Fitting a two-helix minibinder to an XdhC/CoxF maturation factor

A leucine in a loop, lying beside a helix rich in small side chains, is the landmark of this site. It belongs to our target, a maturation factor for xanthine and CO dehydrogenases (XdhC/CoxF family) from Parvibaculaceae. Every structure and binding effect described here is calculated, and none is measured.

The target sequence: MSSFTHSEDVFSFLAQAQKAGRQTALVAVTETVGGGLRAPGALMGVDEDGGHAGYVSNGCVDADVILNAQQAITDGKTRLLTYGAGSPFLDIRLPCGGKLSMIVVPSPDPDTLRWALSQLEGRRAASLTVSDAGISICNDMPEETHWADDTLHLRIVPKLRLRIAGRGEELIALGKLAAAADFSVVIQSPDDVTLDRAAQSGLTCDRLTTTQSLPALADDEWTAFALMFHDQDWEIPLVQQTLAGPAFWLGAVGSHRTHQVRCEALRDAGVSKEGVRRLKGPIGLIPRTRDASMLAVSTLAEIAGCYKDLEA

The starting binder, 63 residues long: DERRREDADRKSREEFDEFLEVLLSLAMENFGFSEEEGEELFEEVRRAYRERRRRRRRERRRR

A model of the two together, with the target as the first chain:
Amino acid sequence: MSSFTHSEDVFSFLAQAQKAGRQTALVAVTETVGGGLRAPGALMGVDEDGGHAGYVSNGCVDADVILNAQQAITDGKTRLLTYGAGSPFLDIRLPCGGKLSMIVVPSPDPDTLRWALSQLEGRRAASLTVSDAGISICNDMPEETHWADDTLHLRIVPKLRLRIAGRGEELIALGKLAAAADFSVVIQSPDDVTLDRAAQSGLTCDRLTTTQSLPALADDEWTAFALMFHDQDWEIPLVQQTLAGPAFWLGAVGSHRTHQVRCEALRDAGVSKEGVRRLKGPIGLIPRTRDASMLAVSTLAEIAGCYKDLEA
Amino acid sequence: DERRREDADRKSREEFDEFLEVLLSLAMENFGFSEEEGEELFEEVRRAYRERRRRRRRERRRR
Repeated sequence: MSSFTHSEDVFSFLAQAQKAGRQTALVAVTETVGGGLRAPGALMGVDEDGGHAGYVSNGCVDADVILNAQQAITDGKTRLLTYGAGSPFLDIRLPCGGKLSMIVVPSPDPDTLRWALSQLEGRRAASLTVSDAGISICNDMPEETHWADDTLHLRIVPKLRLRIAGRGEELIALGKLAAAADFSVVIQSPDDVTLDRAAQSGLTCDRLTTTQSLPALADDEWTAFALMFHDQDWEIPLVQQTLAGPAFWLGAVGSHRTHQVRCEALRDAGVSKEGVRRLKGPIGLIPRTRDASMLAVSTLAEIAGCYKDLEA
Repeated sequence: DERRREDADRKSREEFDEFLEVLLSLAMENFGFSEEEGEELFEEVRRAYRERRRRRRRERRRR
């Protein structure tokens, strides 16, 4: 089973194929009309042998797109493809009569790909243009990916980073699931048993030693913080630290009642009403889960949903 | 403009469904969910996500 395909993974595929001497093409969705279709900026990387990473239609037209990309590799010509309403592809079903348009660029510039990867690895957003002239670095960050004047203005943000602080089974389940989904995960805990289990699962660990000397905050605006403690001595300083940073999502495990008590304790410790409002609880999209694994699915879905709004 | 916003919202919801399908497949592999458990969880999470989005959109319109 393949994991999610973030734009970083598409660029990594292309860069690796190029390093191995294979010819490549980049496919990017430019416009969509109707439901059930990938958004502008969705990517696919294709090599000369039909190997690929990413997807543009979740199977509807992806095979035909790969063939067109291979043809573009062969003749060196950029292609504009349109599927759906008014298309000659009557056997290809798009949801609700939708329309999907994309650009296929053969031989995307290796230096531009490496630059984009370097930006994303450095936890910085990258902006590119994609057009008949190929791909190019763009220093002006658009608010959102969009197609204008035969050019795709592509906005790419770093992978979701999930920092989980706490102990126990719920933390391990969330960390394992997030890592399996190829998100960046850091486990923070003062508990040896938790740290041993996390390490046995291949998770990156960052030990918490004292409440007065927390590890330096490395959060960026693409970081989510999940608090999985039931210990106010740890919860308060961790929340205070995290609120001073740019994390896009802060949440804490526990019932509605536990959350109310936690919020009161934070207010008593000096956290503003606005700060407390940033802390979500109960976490997860559904109110009742039967075990740690269901909580992990529910919580990661909530976090990823918020992250998708940042990619827009 | 309003139609474009509605189309963008629909696409976001559908991208979430695709994400959720992959996420549950990974959960089944890593946690051993049965197909029935996975299907029930998928629908419950999907419904909750869509309800939250509808509430947030209503709040913005009232402003």

That leucine is the target's Leu285, and the binder's second helix lies over it. The first helix crosses the target's Phe4, Leu177 and Ala301. Changes are always made to the binder, and each candidate is built on, and compared with, the best design so far.

1. Q: What happens with glutamine in place of Arg10, isoleucine in place of Leu26 and leucine in place of Tyr49?

A: Predicted binding is far weaker. In the first helix, Arg10 has little contact to lose, and Ile26 keeps the target's Ala180 and Ala181 while adding its Phe4. In the second, Leu49 loses the tyrosine's hold on the target's Leu285, as does the neighboring Val45. Thinner packing there may be the cost, though no change is tested alone.

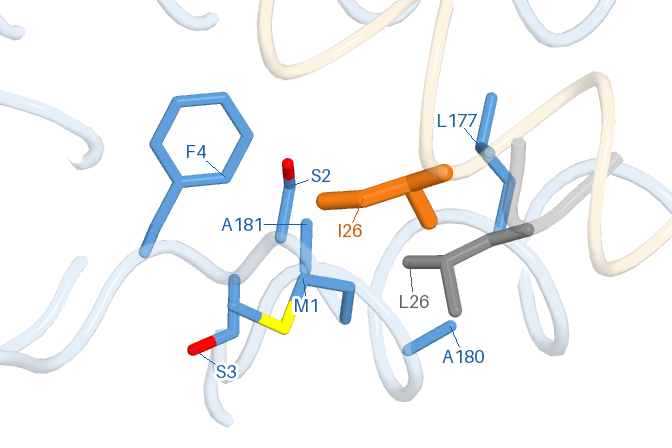
Isoleucine in place of Leu26 near the target's Phe4, Ala180 and Ala181, with the old side chain gray, the new one orange and target residues blue. Throughout, dashed lines are the polar contacts of just the one model drawn; a bond that most other predictions lack is treated as absent in the text.

2. Q: How about tryptophan in place of Lys11, alanine in place of Glu14 and glycine in place of Val22?

A: The prediction is about level, so the starting design stays. Trp11 trades a hydrogen bond to the target's Thr32 for packing on its Ala304, Gly305 and Lys308. Ala14 cannot keep the hydrogen bond to the target's Gly36 backbone, and Gly22 only grazes its Phe4. Gains and losses plausibly cancel.

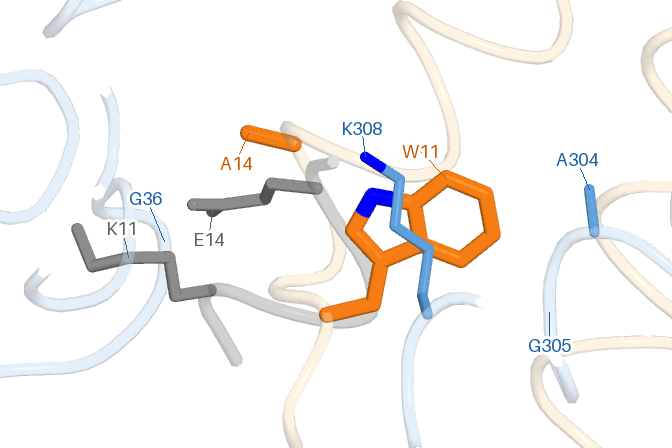
Tryptophan in place of Lys11 and alanine in place of Glu14, with the old binder laid onto the new pose, near the target's Gly36, Ala304, Gly305 and Lys308.

3. Q: Suppose we put arginine in place of Ala8, glycine in place of Val22 and glutamate in place of Asn30?

A: This candidate comes out ahead in the prediction, and all three changes are carried forward. Ala8 has no lasting contact, whereas the long, positive Arg8 forms a salt bridge with the target's Glu144. Glu30 brushes the target's Lys176, and Gly22 gives up most contact with its Phe4. Better charge pairing may explain the gain, but the credit belongs to the set.

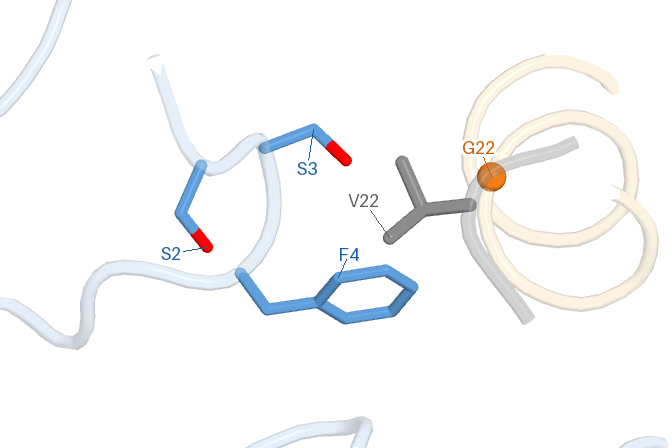
Glycine in place of Val22 beside the target's Ser2, Ser3 and Phe4.

4. Q: What follows from valine in place of Glu15, tyrosine in place of Phe16 and isoleucine in place of Phe19?

A: The calculation strongly disfavors them. Val15 shifts from the target's Ala39 to its Lys308, and Tyr16 keeps the old contacts with its Ala301 and Gly305. Ile19 also meets that lysine but no longer reaches the target's Phe183. A shorter, branched side chain probably fills the space between the target's Phe4 and Phe183 less well than a ring.

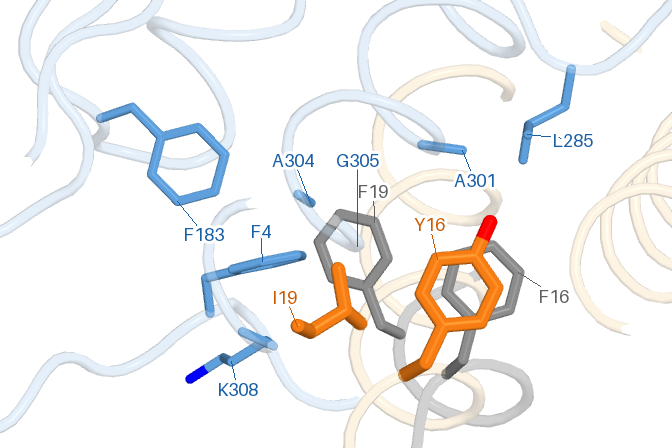
Isoleucine in place of Phe19 and tyrosine in place of Phe16 among the target's Phe4, Phe183, Ala301 and Gly305.

5. Q: And arginine in place of Leu24, with alanine in place of Glu30?

A: Predicted binding hardly moves, and neither is kept. Arg24 loses the leucine's packing on the target's Val297, which the binder's Phe42 now touches. Ala30 drops only faint contacts. Neither position seems essential in this design.

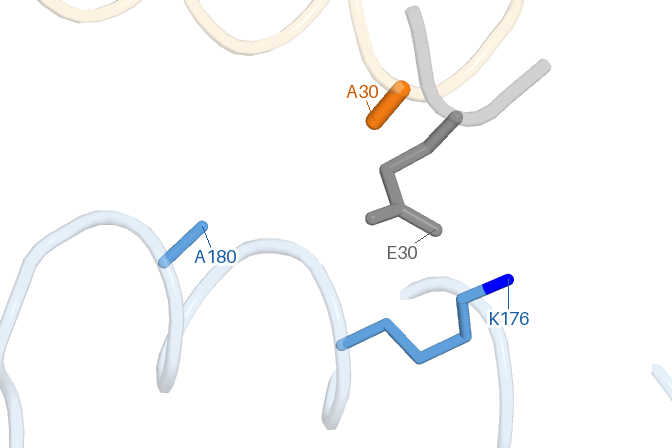
Alanine in place of Glu30 near the target's Lys176 and Ala180.

6. Q: What about alanine in place of Glu14 and methionine in place of Arg53?

A: The calculation has no real preference, so the best design so far stands. Ala14 leaves the target's Gly35, and the uncharged Met53 loses a salt bridge to its Asp309. The binder's Arg56 also pairs with that aspartate, which may cushion the loss.

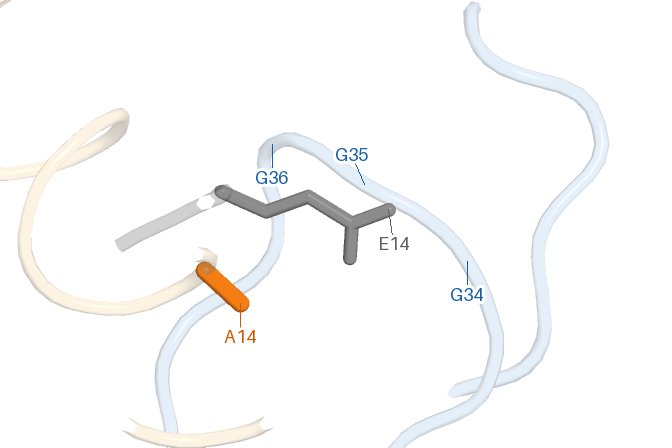
Alanine in place of Glu14 beside the target's Gly34, Gly35 and Gly36.

7. Q: Now consider glutamate in place of Arg8, proline in place of Glu14 and aspartate in place of Glu30. What results?

A: The candidate falls far behind in the prediction. Reversing the charge at position 8 removes the bridge to the target's Glu144, and Asp30 no longer brushes its Lys176. Pro14 still meets the target's Gly35, but proline lacks the backbone NH that a helix needs, so it may disturb the first helix.

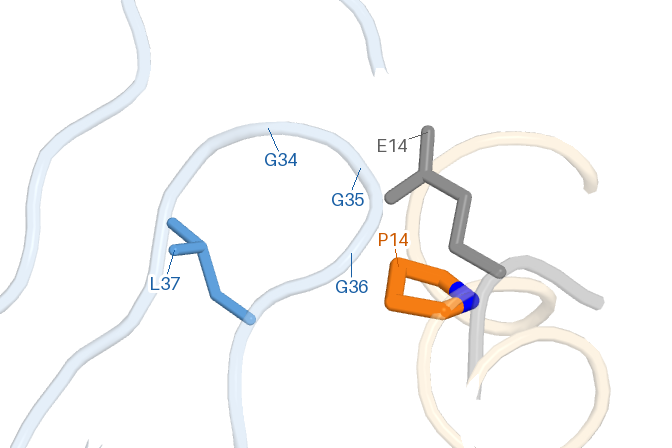
Proline in place of Glu14 against the target's loop from Gly34 to Leu37.

8. Q: How does the binder fare with proline in place of Phe19, isoleucine in place of Leu23 and arginine in place of Tyr49?

A: Its predicted binding is much weaker. Pro19 retains the target's Phe4 but loses its Phe183 and Ala304, and may bend the helix. Ile23 keeps all the leucine's partners and adds others, while Arg49 scarcely reaches the target's Leu285. Both salt bridges to the target's Asp309 vanish too, so the damage extends to both helices.

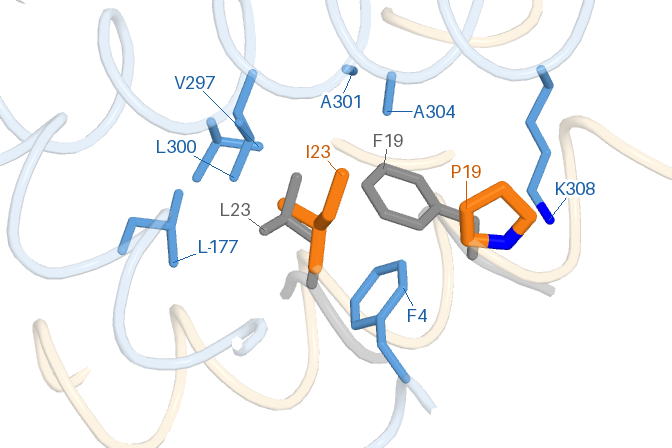
Isoleucine in place of Leu23 and proline in place of Phe19 near the target's Phe4, Leu177, Leu300 and Ala304.

9. Q: What do proline in place of Glu14, aspartate in place of Phe16 and histidine in place of Arg53 do?

A: They are disfavored by the calculation. Pro14 touches more of the target's loop around Gly35, but His53 loses the bridge to its Asp309. Asp16 abandons the target's Ala301 and Gly305, a flat, nonpolar patch that likely suits a ring better than a charge.

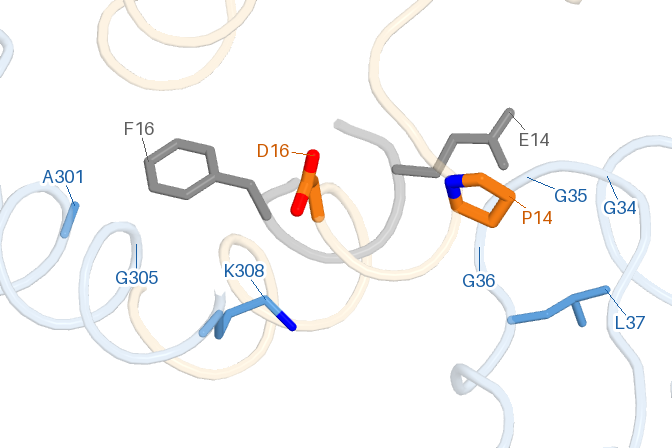
Proline in place of Glu14 and aspartate in place of Phe16 near the target's Gly35, Ala301, Gly305 and Lys308.

10. Q: What if we put valine in place of Ser12 and leucine in place of Val45?

A: Predicted binding is stronger, and both changes join the best design so far. Ser12 has no regular partner, but Val12 packs against the target's Lys308, as the binder's Glu15 and Phe16 now do. A lysine's long hydrocarbon stem offers a good surface for this. Leu45 keeps the target's Leu285 and Ile286 and extends to its Ser298. Either change, or both, may improve the fit.

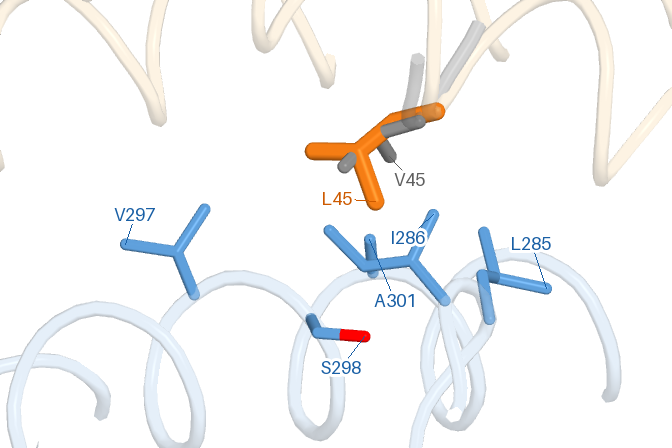
Leucine in place of Val45 among the target's Leu285, Ile286 and Ser298.

11. Q: What comes of methionine in place of Leu24 and tryptophan in place of Tyr49?

A: The prediction is essentially unchanged, and we keep neither. Met24, like the leucine, only skims the target's Val297. Tyr49 by now packs on the target's Gly305 and hydrogen-bonds to its Asp309. Trp49 exchanges that bond for one to the Gly305 backbone and adds the target's Leu285, apparently an even trade here.

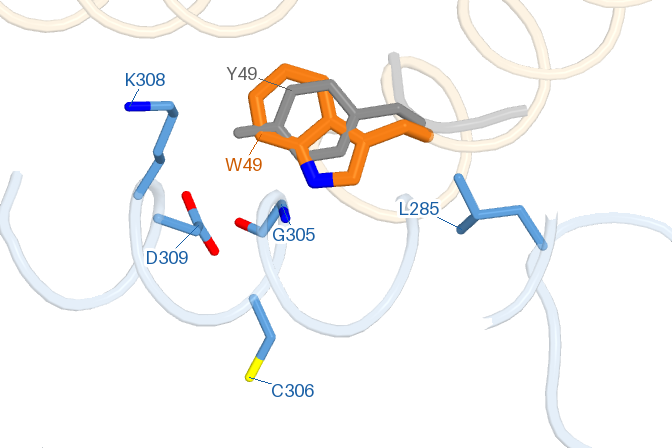
Tryptophan in place of Tyr49 near the target's Leu285, Gly305 and Asp309.

12. Q: And tryptophan in place of Tyr49 together with methionine in place of Arg53?

A: This pair comes out behind in the prediction. Trp49 packs on the target's Leu285, Gly305 and Cys306, but neither new residue bonds to its Asp309. Packing on the target's Lys308 also fades. Each change has appeared in a level candidate, so removing two partners of the aspartate at once may be the problem.

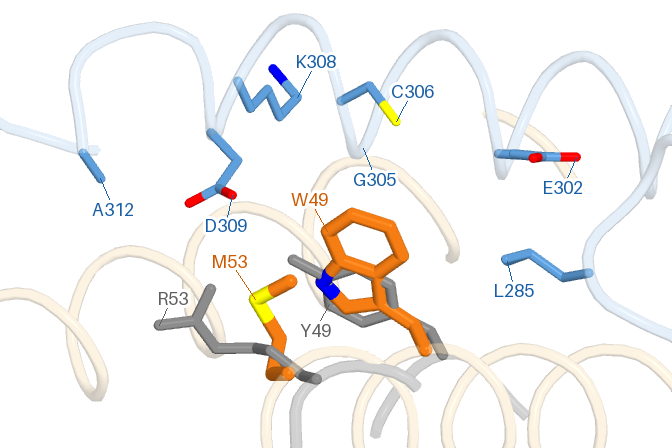
Tryptophan in place of Tyr49 and methionine in place of Arg53 near the target's Leu285, Gly305, Cys306 and Asp309.

13. Q: Where do asparagine in place of Lys11, glutamine in place of Glu44 and tryptophan in place of Tyr49 leave us?

A: With weaker predicted binding. Asn11 adds only glancing contacts, and Gln44 rests on the target's Ile286 as the glutamate does. Trp49 lacks the tyrosine's hydrogen bond, this time with no replacement. That may contribute, as may the binder's Val12 and Phe16 leaving the target's Lys308.

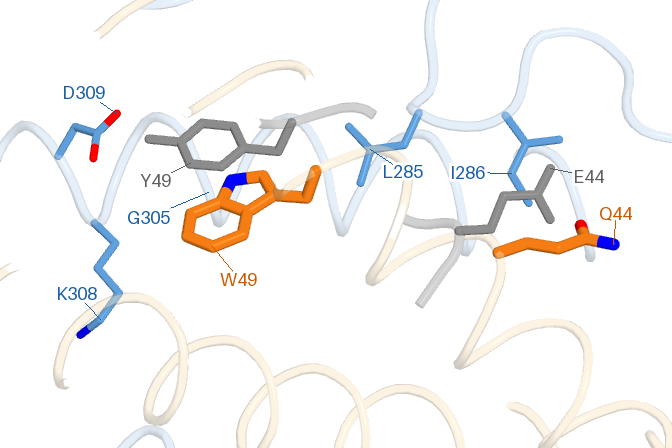
Tryptophan in place of Tyr49 and glutamine in place of Glu44 near the target's Leu285, Ile286 and Gly305.

14. Q: What of alanine in place of Glu14, methionine in place of Arg53 and tryptophan in place of Arg61?

A: The calculation disfavors this candidate. Ala14 only grazes the target's Gly35 loop, and position 61 has no stable contact either way. The target's Asp309 loses its bonds to both position 53 and Tyr49, and packing on its Lys308 thins. The first two changes were tolerated earlier, but on a different parent, so we cannot simply blame Trp61.

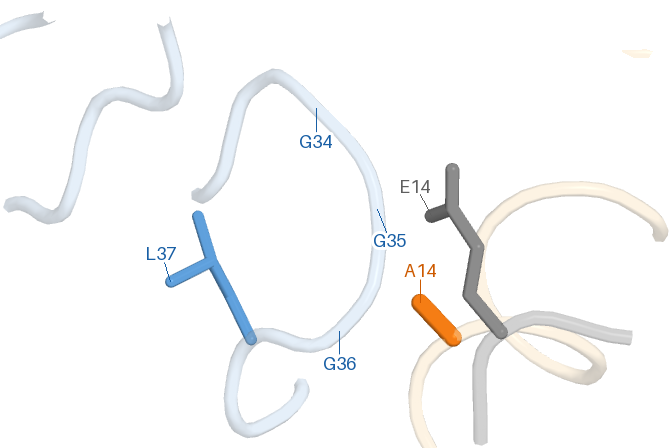
Alanine in place of Glu14 beside the target's Gly35, Gly36 and Leu37.

15. Q: What happens with leucine in place of Phe31 and asparagine in place of Phe33, where the first helix ends and turns?

A: Predicted binding drops sharply. Leu31 keeps the target's Ala173 and Ser293 but swaps its Leu177 for Lys176. Asn33 hydrogen-bonds to that serine while giving up the target's Met294 and Val297. A polar bond seems poor compensation for the nonpolar surface the two rings cover.

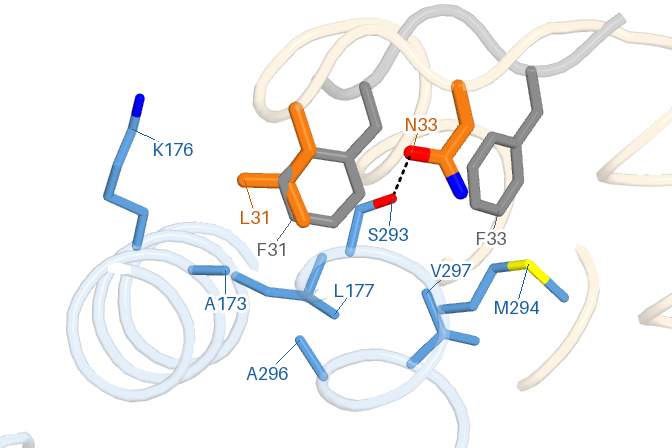
Leucine in place of Phe31 and asparagine in place of Phe33 near the target's Leu177, Ser293, Met294 and Val297.

16. Q: How do alanine in place of Glu44 and tyrosine in place of Arg53 compare?

A: They trail in the prediction. Ala44 still touches the target's Ile286, but the neutral Tyr53 makes no lasting contact where arginine bridges to its Asp309. Packing on the target's Lys308 is lost again, which the changed contacts do not directly explain.

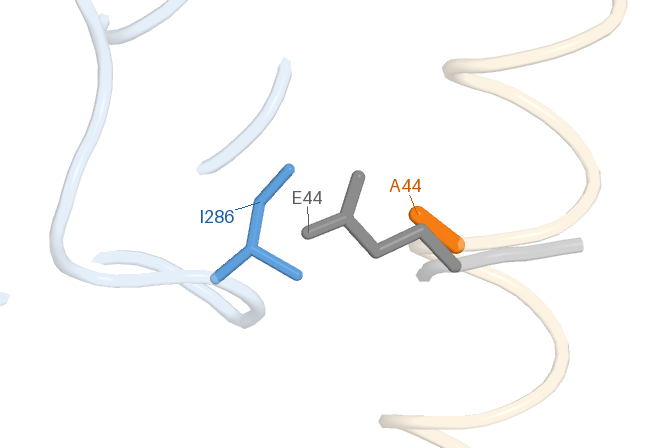
Alanine in place of Glu44 beside the target's Ile286.

17. Q: What about phenylalanine in place of Leu23 and tyrosine in place of Arg52?

A: They are heavily disfavored by the calculation. Phe23 keeps the target's Leu177, Val297, Leu300 and Ala301 and adds its Phe4, though crowding is possible. Arg52 does three jobs on the target: it hydrogen-bonds to the Gly284 backbone, packs on Leu285 and forms a salt bridge with Glu302. Tyr52 merely touches the target's Cys306, making it the likelier culprit.

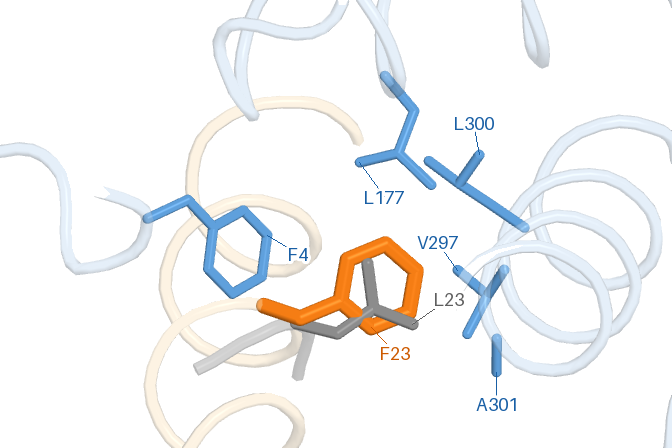
Phenylalanine in place of Leu23 among the target's Phe4, Leu177, Val297, Leu300 and Ala301.

The best design overall is candidate 10, which carries Arg8, Val12, Gly22, Glu30 and Leu45. It comes out far ahead of the start in the prediction, with a confidently modelled interface.

Its sequence: DERRREDRDRKVREEFDEFLEGLLSLAMEEFGFSEEEGEELFEELRRAYRERRRRRRRERRRR

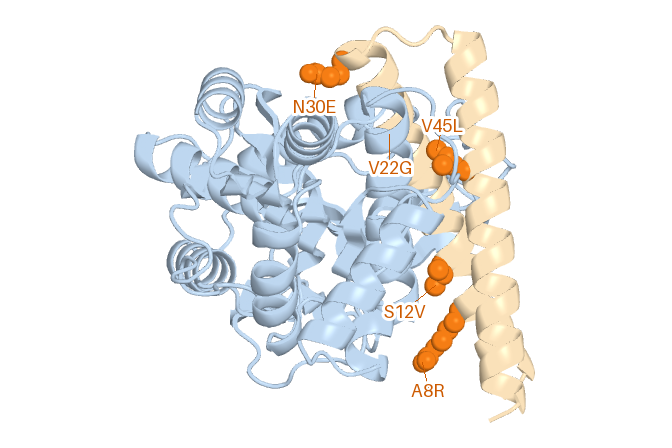
The whole final complex, with the target pale blue, the binder pale orange and side chains that differ from the start as orange spheres.

So what does this target want? The predictions favor a continuous nonpolar face on the binder's first helix and turn. Phe16 lies over the target's Ala301 and Gly305, Phe19 meets its Phe4 and Phe183, and Leu23 and Leu26 cover the neighboring aliphatic surface. Phe31 and Phe33 flank the target's Ser293, while Val12, at the other end, rests on its Lys308.

On the second helix, they favor leucine at position 45 against the target's Leu285 and Ile286, arginine at 52 for its Glu302, and Tyr49, Arg53 and Arg56 around its Asp309. At the edges, the binder's Glu18 and Glu30 pair with the target's Arg38 and Lys176. Arg8's bridge does not persist in the final model, and positions 22 and 24 look forgiving.

Because changes come in groups, the warnings are inferences. The predictions argue against proline in the first helix, against trading the interface's aromatic rings for smaller or charged side chains, and against removing Arg52 or several partners of the target's Asp309 at once.